Scientist: The target is a YdhG-like domain-containing protein from Octadecabacter: MTYAFTSNDARDAFAAFPPRSRTTLMAVRAMIFDIAAAFPPDQNIGCLKETTKWGQPSYATPDTKFATPIRLGLSKADDPAIFTHCQSTVMADFRALAPPELKFDGNRAVHLLNNHPPKLNELAPLIRAALTYRL

The starting binder is this nanobody: EVQLVESGGRLVRTGGSLRLSCAASGSISSLFVTGWFRQAPGKEREVVALIWSIHGDRWHADFVKGRFTISRDNAKNTVYLQMNSLKPEDTAVYYCAALLRGQSELYWGQGTQVTVSS

The predicted pose of the binder on its target:
């Protein structure tokens, strides 16, 4: 699905990513919106809001505060990466469930290596867990 | 402690159907995610399907989408895997696994063998 930007800062952050990494991160962005929209209305996860934190697109549900924020950015090697708050358990939980070939940076990030890109559906459990973290 | 007991694995023909069950017992109040993994001979264990306790949210790996369905009976603390349109590639030991809230390691069942013949 294609989702319009409602934050100029987020749009500008995506435009600044290197083209290969931007393509991957735009697909992850669409998946975040798709997953949020697929929750039944009675789950009351809140309204997904796109902002930026430290120059990185950030996704949370500030109306309910149930989500732990998801941030999209680059590793030091310029590979796409998904970041979560290091004090949350969501990345460690995901690592326990994930395919063994995924590359993690501790409890704070999973790297979406451009030379070995993961299948997007393999990342869905991380997104689901983050959006429902405090339910 | 949590105990997971799988059942239902057997020999079936290509195109057949099978339902696996995973009964959870013990200190299960903190169960967060339960799911099915499989391991074929000579291959690494791979995640097949997951179900979250609080929301009943479900996830299925691409290689089983449309064929397998995970479900849960909360009254029986039992998770099921309905397996349809079985292929020889589905031959594996199927493991139930559970993650408790706040933990980083899975509890595992003993495994149940599924063999799909031509």
């Amino acid at each position: 699905m294609t989702y319009a930007f409602t934050s100029n800062d987020a749009r500008d952050a995506f435009a600044a990513f290197p083209p290969r990494s931007r393509t991957t991160l735009m697909a992850v962005r669409a998946m975040i919106f798709d997953i949020a929209a697929a929750f039944p209305p009675d789950q009351n996860i809140g309204c997904l809001k796109e902002t930026t934190k430290w120059g990185q697109p950030s996704y949370a549900t500030p109306d309910t505060k149930f989500a732990t924020p998801i941030r999209l950015g680059l590793s030091k090697a310029d590979d796409p990466a998904i970041f979560t708050h290091c004090q949350s358990t969501v990345m460690a939980d995901f690592r326990a469930l994930a395919p063994p070939e995924l590359k993690f940076d501790g409890n704070r990030a999973v790297h979406l290596l451009n030379n070995h890109p993961p299948k997007l559906n393999e990342l869905a459990p991380l997104i689901r867990a983050a959006l429902t973290y405090r339910l | 402690e949590v105990q997971l007991v799988e059942s239902g694995g057997r020999l079936v023909r290509t195109g057949g159907s099978l339902r696996l069950s995973c009964a959870a017992s013990g200190s299960i109040s903190s169960l967060f995610v339960t799911g099915w993994f499989r391991q074929a001979p000579g291959k690494e264990r791979e995640v097949v399907a997951l179900i979250w306790s609080i929301h009943g949210d479900r996830w299925h790996a691409d290689f089983v989408k449309g064929r397998f369905t995970i479900s849960r009976d909360n009254a029986k603390n039992t998770v099921y895997l309905q397996m349809n349109s079985l292929k020889p590639e589905d031959t594996a030991v199927y493991y139930c696994a559970a993650l408790l809230r706040g933990q980083s390691e899975l509890y595992w069942g003993q495994g149940t063998q599924v063999t799909v013949s031509s």

With each chain numbered sequentially, how does it sit?

Colleague: Mostly against helices. The binder's Val33 and Leu50 meet target Leu97, while its Leu50, Trp52 and Trp59 gather around target Pro125. Binder Asp57 forms a salt bridge with target Arg128, and binder Trp59, His60 and Asp62 hydrogen-bond to target Asn121. In CDR3, Leu99 and Leu106 rest on target Asp93 and Ala96, respectively. All structures and effects on binding here are computed, not measured.

Scientist: Does the nanobody bind better with W52K and W59T?

Colleague: No, it is predicted to bind far worse. Both CDR2 tryptophans lie against target Pro125, and Trp59 also hydrogen-bonds to target Asn121. The mutant cannot be placed reliably. Losing broad rings around the proline is a plausible cause, but the mutations' effects cannot be separated.

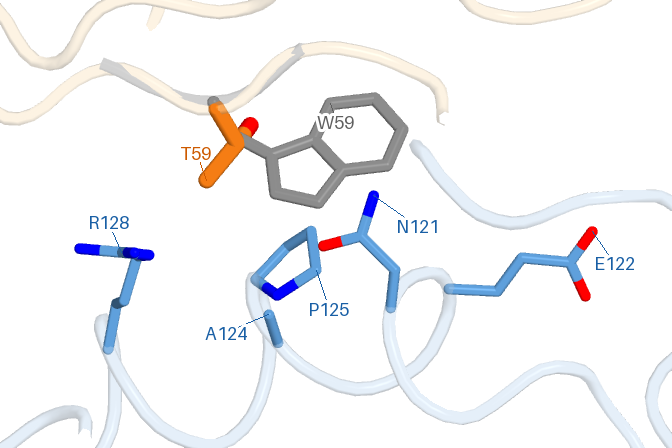
W59T laid onto the earlier pose near target Asn121 and Pro125, with the old side chain gray, the new one orange and target residues blue. In every panel, a dashed line is a polar contact in that particular model; the text counts only contacts that most of the models share.

Scientist: Is the interaction likely to be reinforced by W52F?

Colleague: Yes, the prediction is that it is reinforced, and this becomes the best design so far. Phenylalanine keeps the contact with target Pro125, and binder Ile54 gains one with target Leu135. The smaller ring may let CDR2 settle more comfortably.

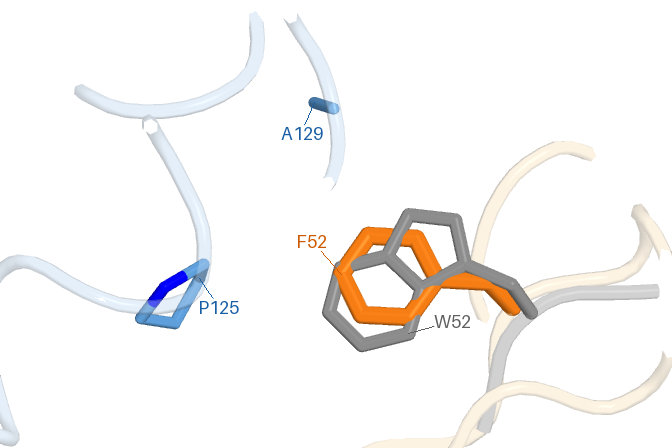
W52F beside target Pro125 and Ala129.

Scientist: On that background, is V33I a gain or a loss for binding?

Colleague: Seemingly neither; it is a predicted wash, so valine stays. Either side chain in this CDR1 position meets target Leu97, and the extra carbon finds no new partner.

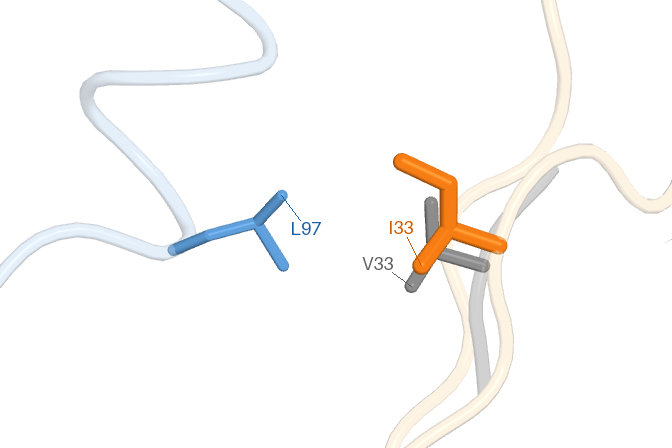
V33I beside target Leu97.

Scientist: How would L100K change the interaction?

Colleague: It is expected to strengthen it greatly, so Lys100 is carried forward. The leucine has no steady target contact, and the lysine only grazes target Asp93. The new contacts lie elsewhere in CDR3: Arg101 hydrogen-bonds to the backbone of target Ala129 and leans on target Tyr133, while the backbone of binder Ser104 bonds to target Asp93. The lysine may act indirectly, favoring a loop shape that brings its neighbors into play.

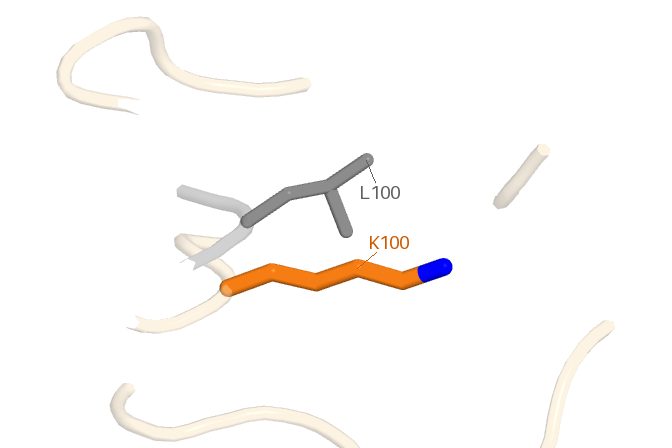
L100K, with no target residue close enough to be drawn.

Scientist: Does it bind better with H55N and S104G added?

Colleague: Yes, modelled binding is better, and both join the best design so far. Binder His55 lies against target Phe39, Pro40 and Gln43, hydrogen-bonding to the last; asparagine keeps only the packing with Gln43. Binder Gly104 gives up serine's contact with target Ala92 but retains the backbone bond to target Asp93. These reduced contacts don't explain the gain, and neither mutation can take the credit alone.

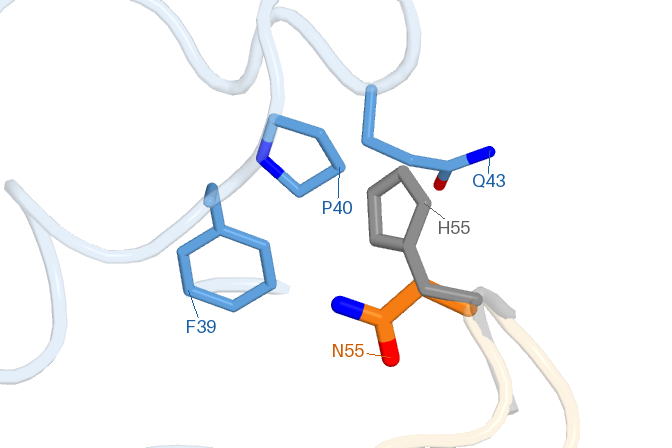
H55N beside target Phe39, Pro40 and Gln43.

Scientist: Is E105F likely to reinforce the interaction?

Colleague: No, the prediction leaves it as is, and glutamate stays. Both side chains merely brush target Ala96, so the ring apparently finds little surface to cover.

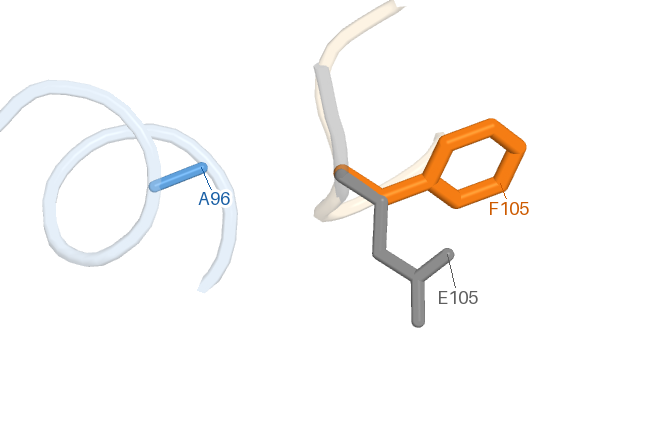
E105F beside target Ala96.

Scientist: In your view, is L99K a gain or a loss?

Colleague: A predicted loss, so it is dropped. Binder Leu99 sits against target Asp93 and Leu97. Lysine forms a salt bridge with that aspartate and trades Leu97 for target Ala96, while binder Arg101 loses its hydrogen bonds to target Ala129 and Thr132. The new charge pair apparently cannot repay the lost hydrophobic contact and the disturbance further along the loop.

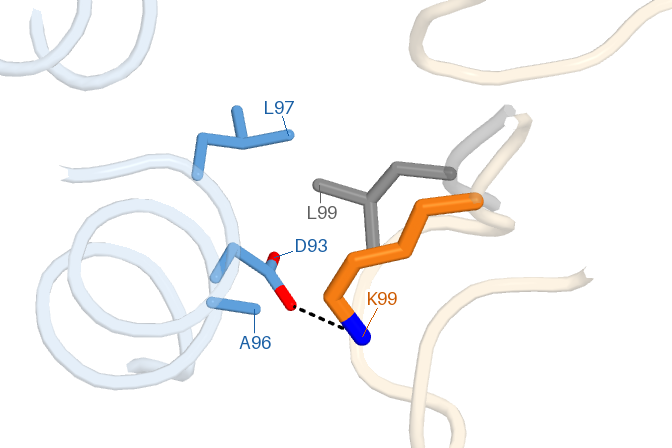
L99K beside target Asp93, Ala96 and Leu97.

Scientist: How would L50R with R101N change things?

Colleague: They would sharply weaken the computed interaction, and neither is kept. Binder Leu50 spans target Leu97 and Pro125, while binder Arg101 reaches target Ala129, Thr132 and Tyr133. No dependable arrangement emerges for the mutant. A charge in the hydrophobic patch, a shorter reach at 101, or both could be responsible.

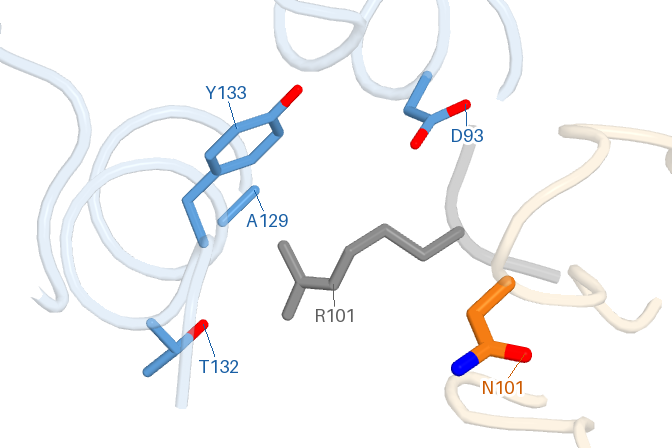
R101N laid onto the earlier pose, with target Asp93, Ala129, Thr132 and Tyr133.

Scientist: Does the nanobody bind better with E105Q?

Colleague: No, predicted binding is about the same, so Glu105 remains. Glutamine skims target Ala96 just as glutamate does, suggesting that the negative charge matters little here.

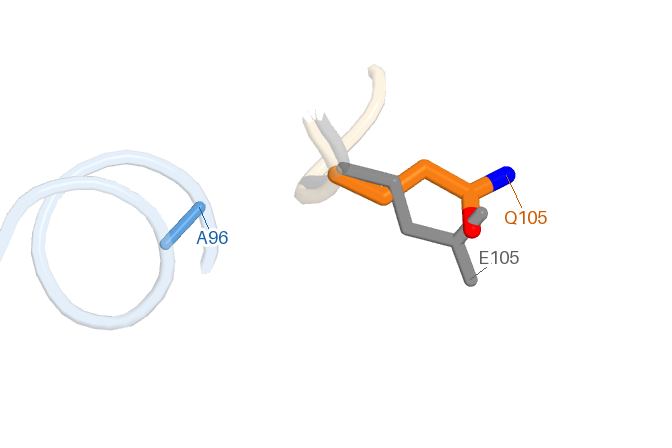
E105Q beside target Ala96.

Scientist: Is the interaction likely to be reinforced by N55D?

Colleague: No, it is expected to stay much as it is, and asparagine is retained. Aspartate exchanges packing against target Gln43 for a salt bridge with target Arg128, while binder Ile54 loses touch with target Thr132. The gain and losses may cancel.

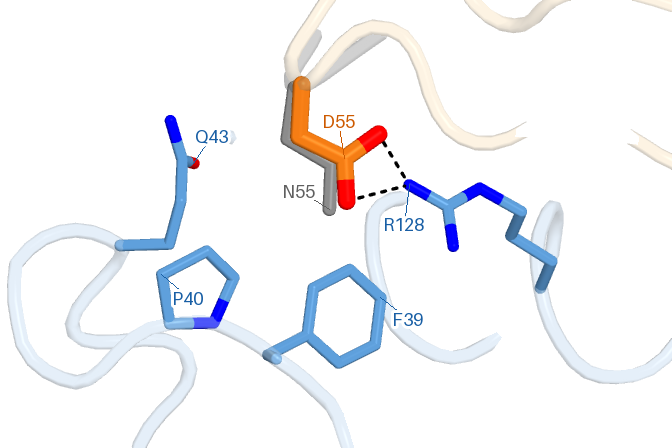
N55D with target Phe39, Pro40, Gln43 and Arg128.

Scientist: Would you call I54V a gain or a loss?

Colleague: Neither, as modelled, so isoleucine stays. Valine preserves the contacts with target Thr132 and Leu135 and also meets target Gln43. Either branched hydrophobic side chain seems adequate.

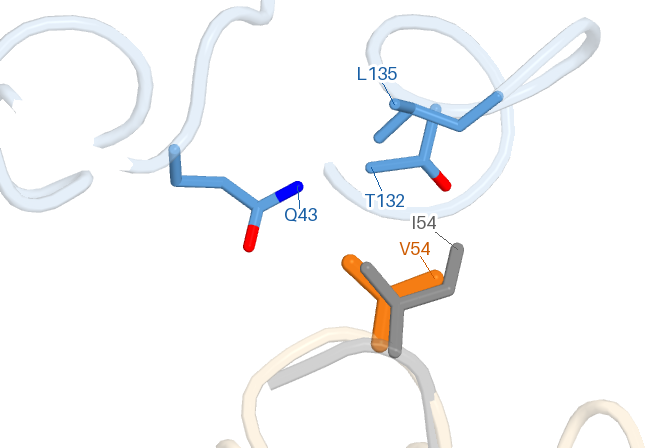
I54V beside target Gln43, Thr132 and Leu135.

Scientist: How would I54V together with R101K change the interaction?

Colleague: The prediction shows no real change, and the pair is set aside. Binder Val54 still meets target Thr132 and Leu135. Binder Arg101 hydrogen-bonds to the target backbone at Ala129 and Thr132 and to that threonine's side chain, and rests on target Tyr133. Lysine instead bonds to the target backbone at Thr132 and Tyr133, apparently a workable substitute.

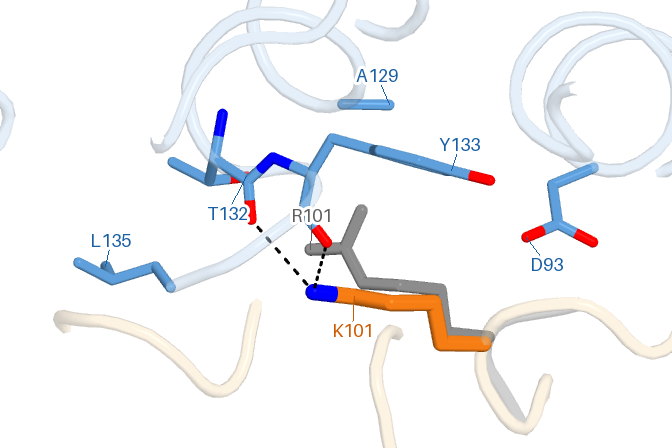
R101K with target Asp93, Ala129, Thr132, Tyr133 and Leu135.

Scientist: Does it bind better with R101L?

Colleague: No, far worse by prediction, so arginine stays. Leucine's side chain cannot donate hydrogen bonds. The contacts with target Ala129, Thr132 and Tyr133 vanish, leaving a faint touch on target Asp93, and binder Gln103 loses its backbone bond to that aspartate. Position 101 may therefore help hold the neighboring loop in place.

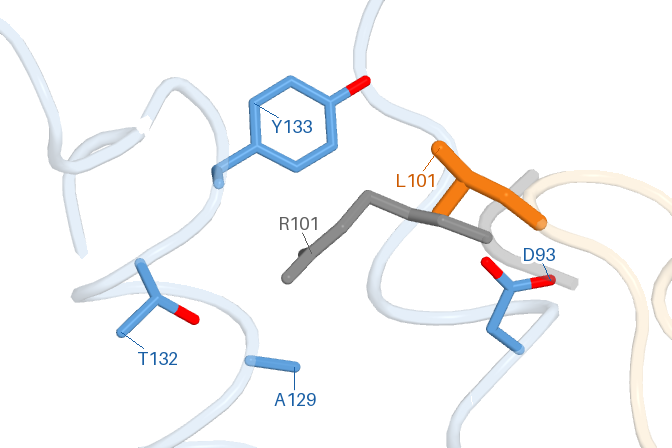
R101L with target Asp93, Ala129, Thr132 and Tyr133.

Scientist: Are V33I and R101Q likely to reinforce the interaction?

Colleague: No, they leave the computed interaction about as it is, and neither is adopted. Binder Ile33 meets target Leu97 as valine does. Binder Gln101 replaces arginine's contacts with a hydrogen bond to the backbone of target Tyr133. Since glutamine is neutral, reaching that backbone with a donor may matter more than positive charge.

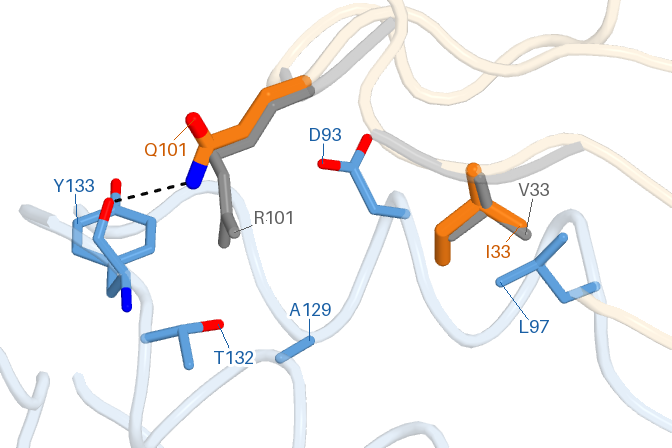
R101Q and V33I with target Asp93, Leu97, Ala129, Thr132 and Tyr133.

Scientist: Is the R101G design a gain or a loss?

Colleague: A large predicted loss, and it is discarded. Glycine has no side chain to reach target Ala129, Thr132 or Tyr133, and it scarcely meets target Asp93. Binder Gln103 again loses its backbone bond to that aspartate. The resemblance to leucine points toward the missing side-chain donor.

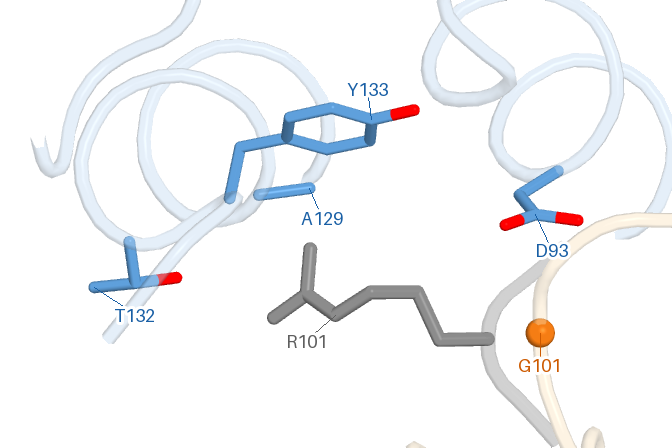
R101G with target Asp93, Ala129, Thr132 and Tyr133.

Scientist: How would G104Y change the interaction?

Colleague: It is expected to weaken it, so glycine stays. Tyrosine keeps the backbone bond to target Asp93 and adds packing against target Thr89 and Ala92, but binder Gln103 loses its own bond to the aspartate. The bulky ring may distort the turn enough to outweigh the added contact.

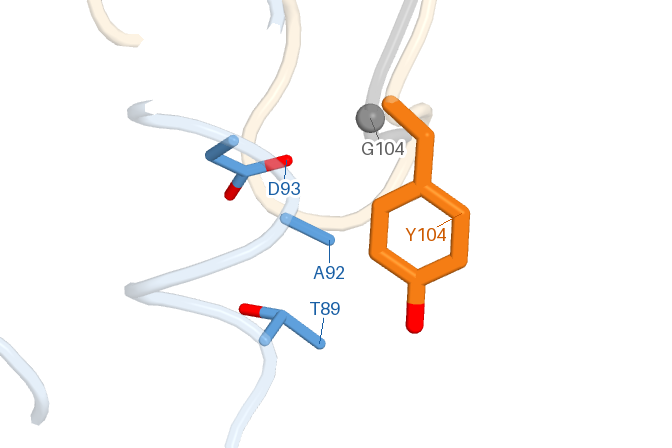
G104Y beside target Thr89, Ala92 and Asp93.

Scientist: Does the nanobody bind better with R101K alone?

Colleague: No, modelled binding is about the same, and arginine is retained. Lysine gives up the bond to target Ala129 but donates to the backbone of target Thr132 and Tyr133. That again suggests a long polar side chain can anchor here in more than one way.

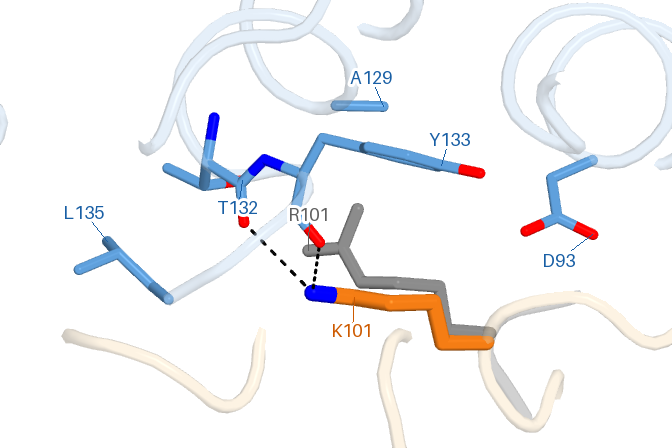
R101K beside target Asp93, Ala129, Thr132, Tyr133 and Leu135.

Scientist: Is the interaction likely to be reinforced by N55W and R101V?

Colleague: No, it is predicted to be severely undermined, and both are dropped. Binder Asn55 lies against target Gln43, and binder Arg101 holds the target backbone around Thr132; the mutant's placement is too uncertain to give new contacts. Valine lacks a side-chain donor, like leucine and glycine, though the bulky tryptophan could also contribute.

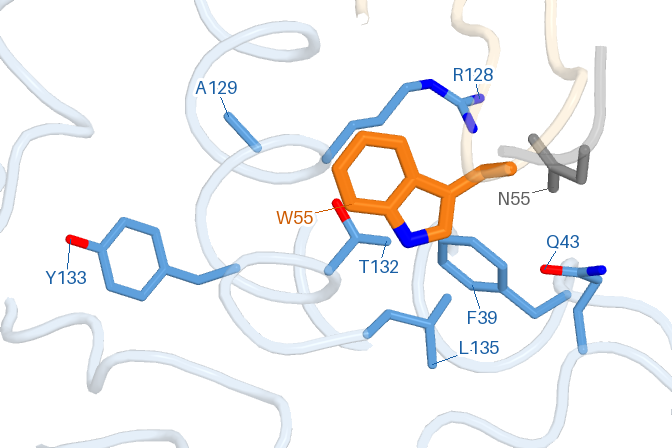
N55W laid onto the earlier pose, with target residues including Phe39, Gln43, Arg128 and Thr132.

Scientist: Which design is best overall?

Colleague: The one carrying W52F, H55N, L100K and S104G. It is predicted to bind far better than the start, with a confidently modelled interface: EVQLVESGGRLVRTGGSLRLSCAASGSISSLFVTGWFRQAPGKEREVVALIFSINGDRWHADFVKGRFTISRDNAKNTVYLQMNSLKPEDTAVYYCAALKRGQGELYWGQGTQVTVSS

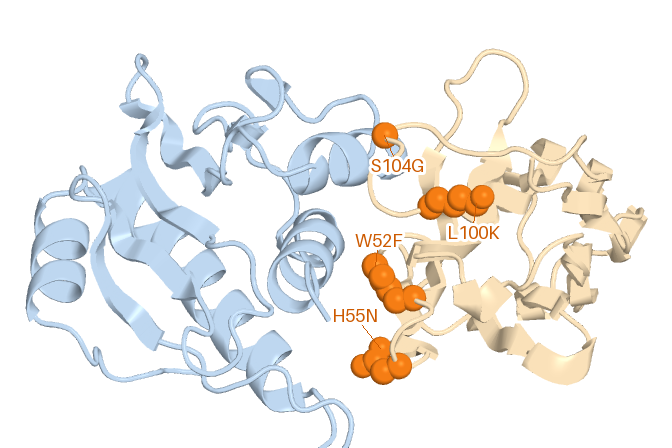
The final complex, with the target pale blue, the binder pale orange and side chains that differ from the start as orange spheres.

Scientist: So what does this target want from a binder?

Colleague: The predictions favor hydrophobic cover for target Leu97 and Pro125, supplied by binder Val33, Leu50, Phe52, Trp59 and Leu99, with phenylalanine preferred to tryptophan at 52. Alongside, binder Asp57 pairs with target Arg128, and binder Trp59, His60 and Asp62 bond to target Asn121, though no design isolates those contributions.

In CDR3, they favor lysine over leucine at 100 and a long hydrogen-bond donor at 101 to reach the target backbone near Thr132 and Tyr133: arginine, lysine or apparently glutamine. A small residue at 104 seems to suit the turn where the backbone of binder residues 102 to 104 bonds to target Asp93. Binder positions 33 and 54 tolerate either valine or isoleucine, and 105 is indifferent to the changes tried.

They disfavor leucine or glycine at 101, lysine at 99, tyrosine at 104, and replacing the rings at 52 and 59 together with polar side chains. A charge at 50 is suspect but untested alone. Above all, they favor keeping CDR3's hydrogen bonds intact over adding a salt bridge or extra packing at their expense.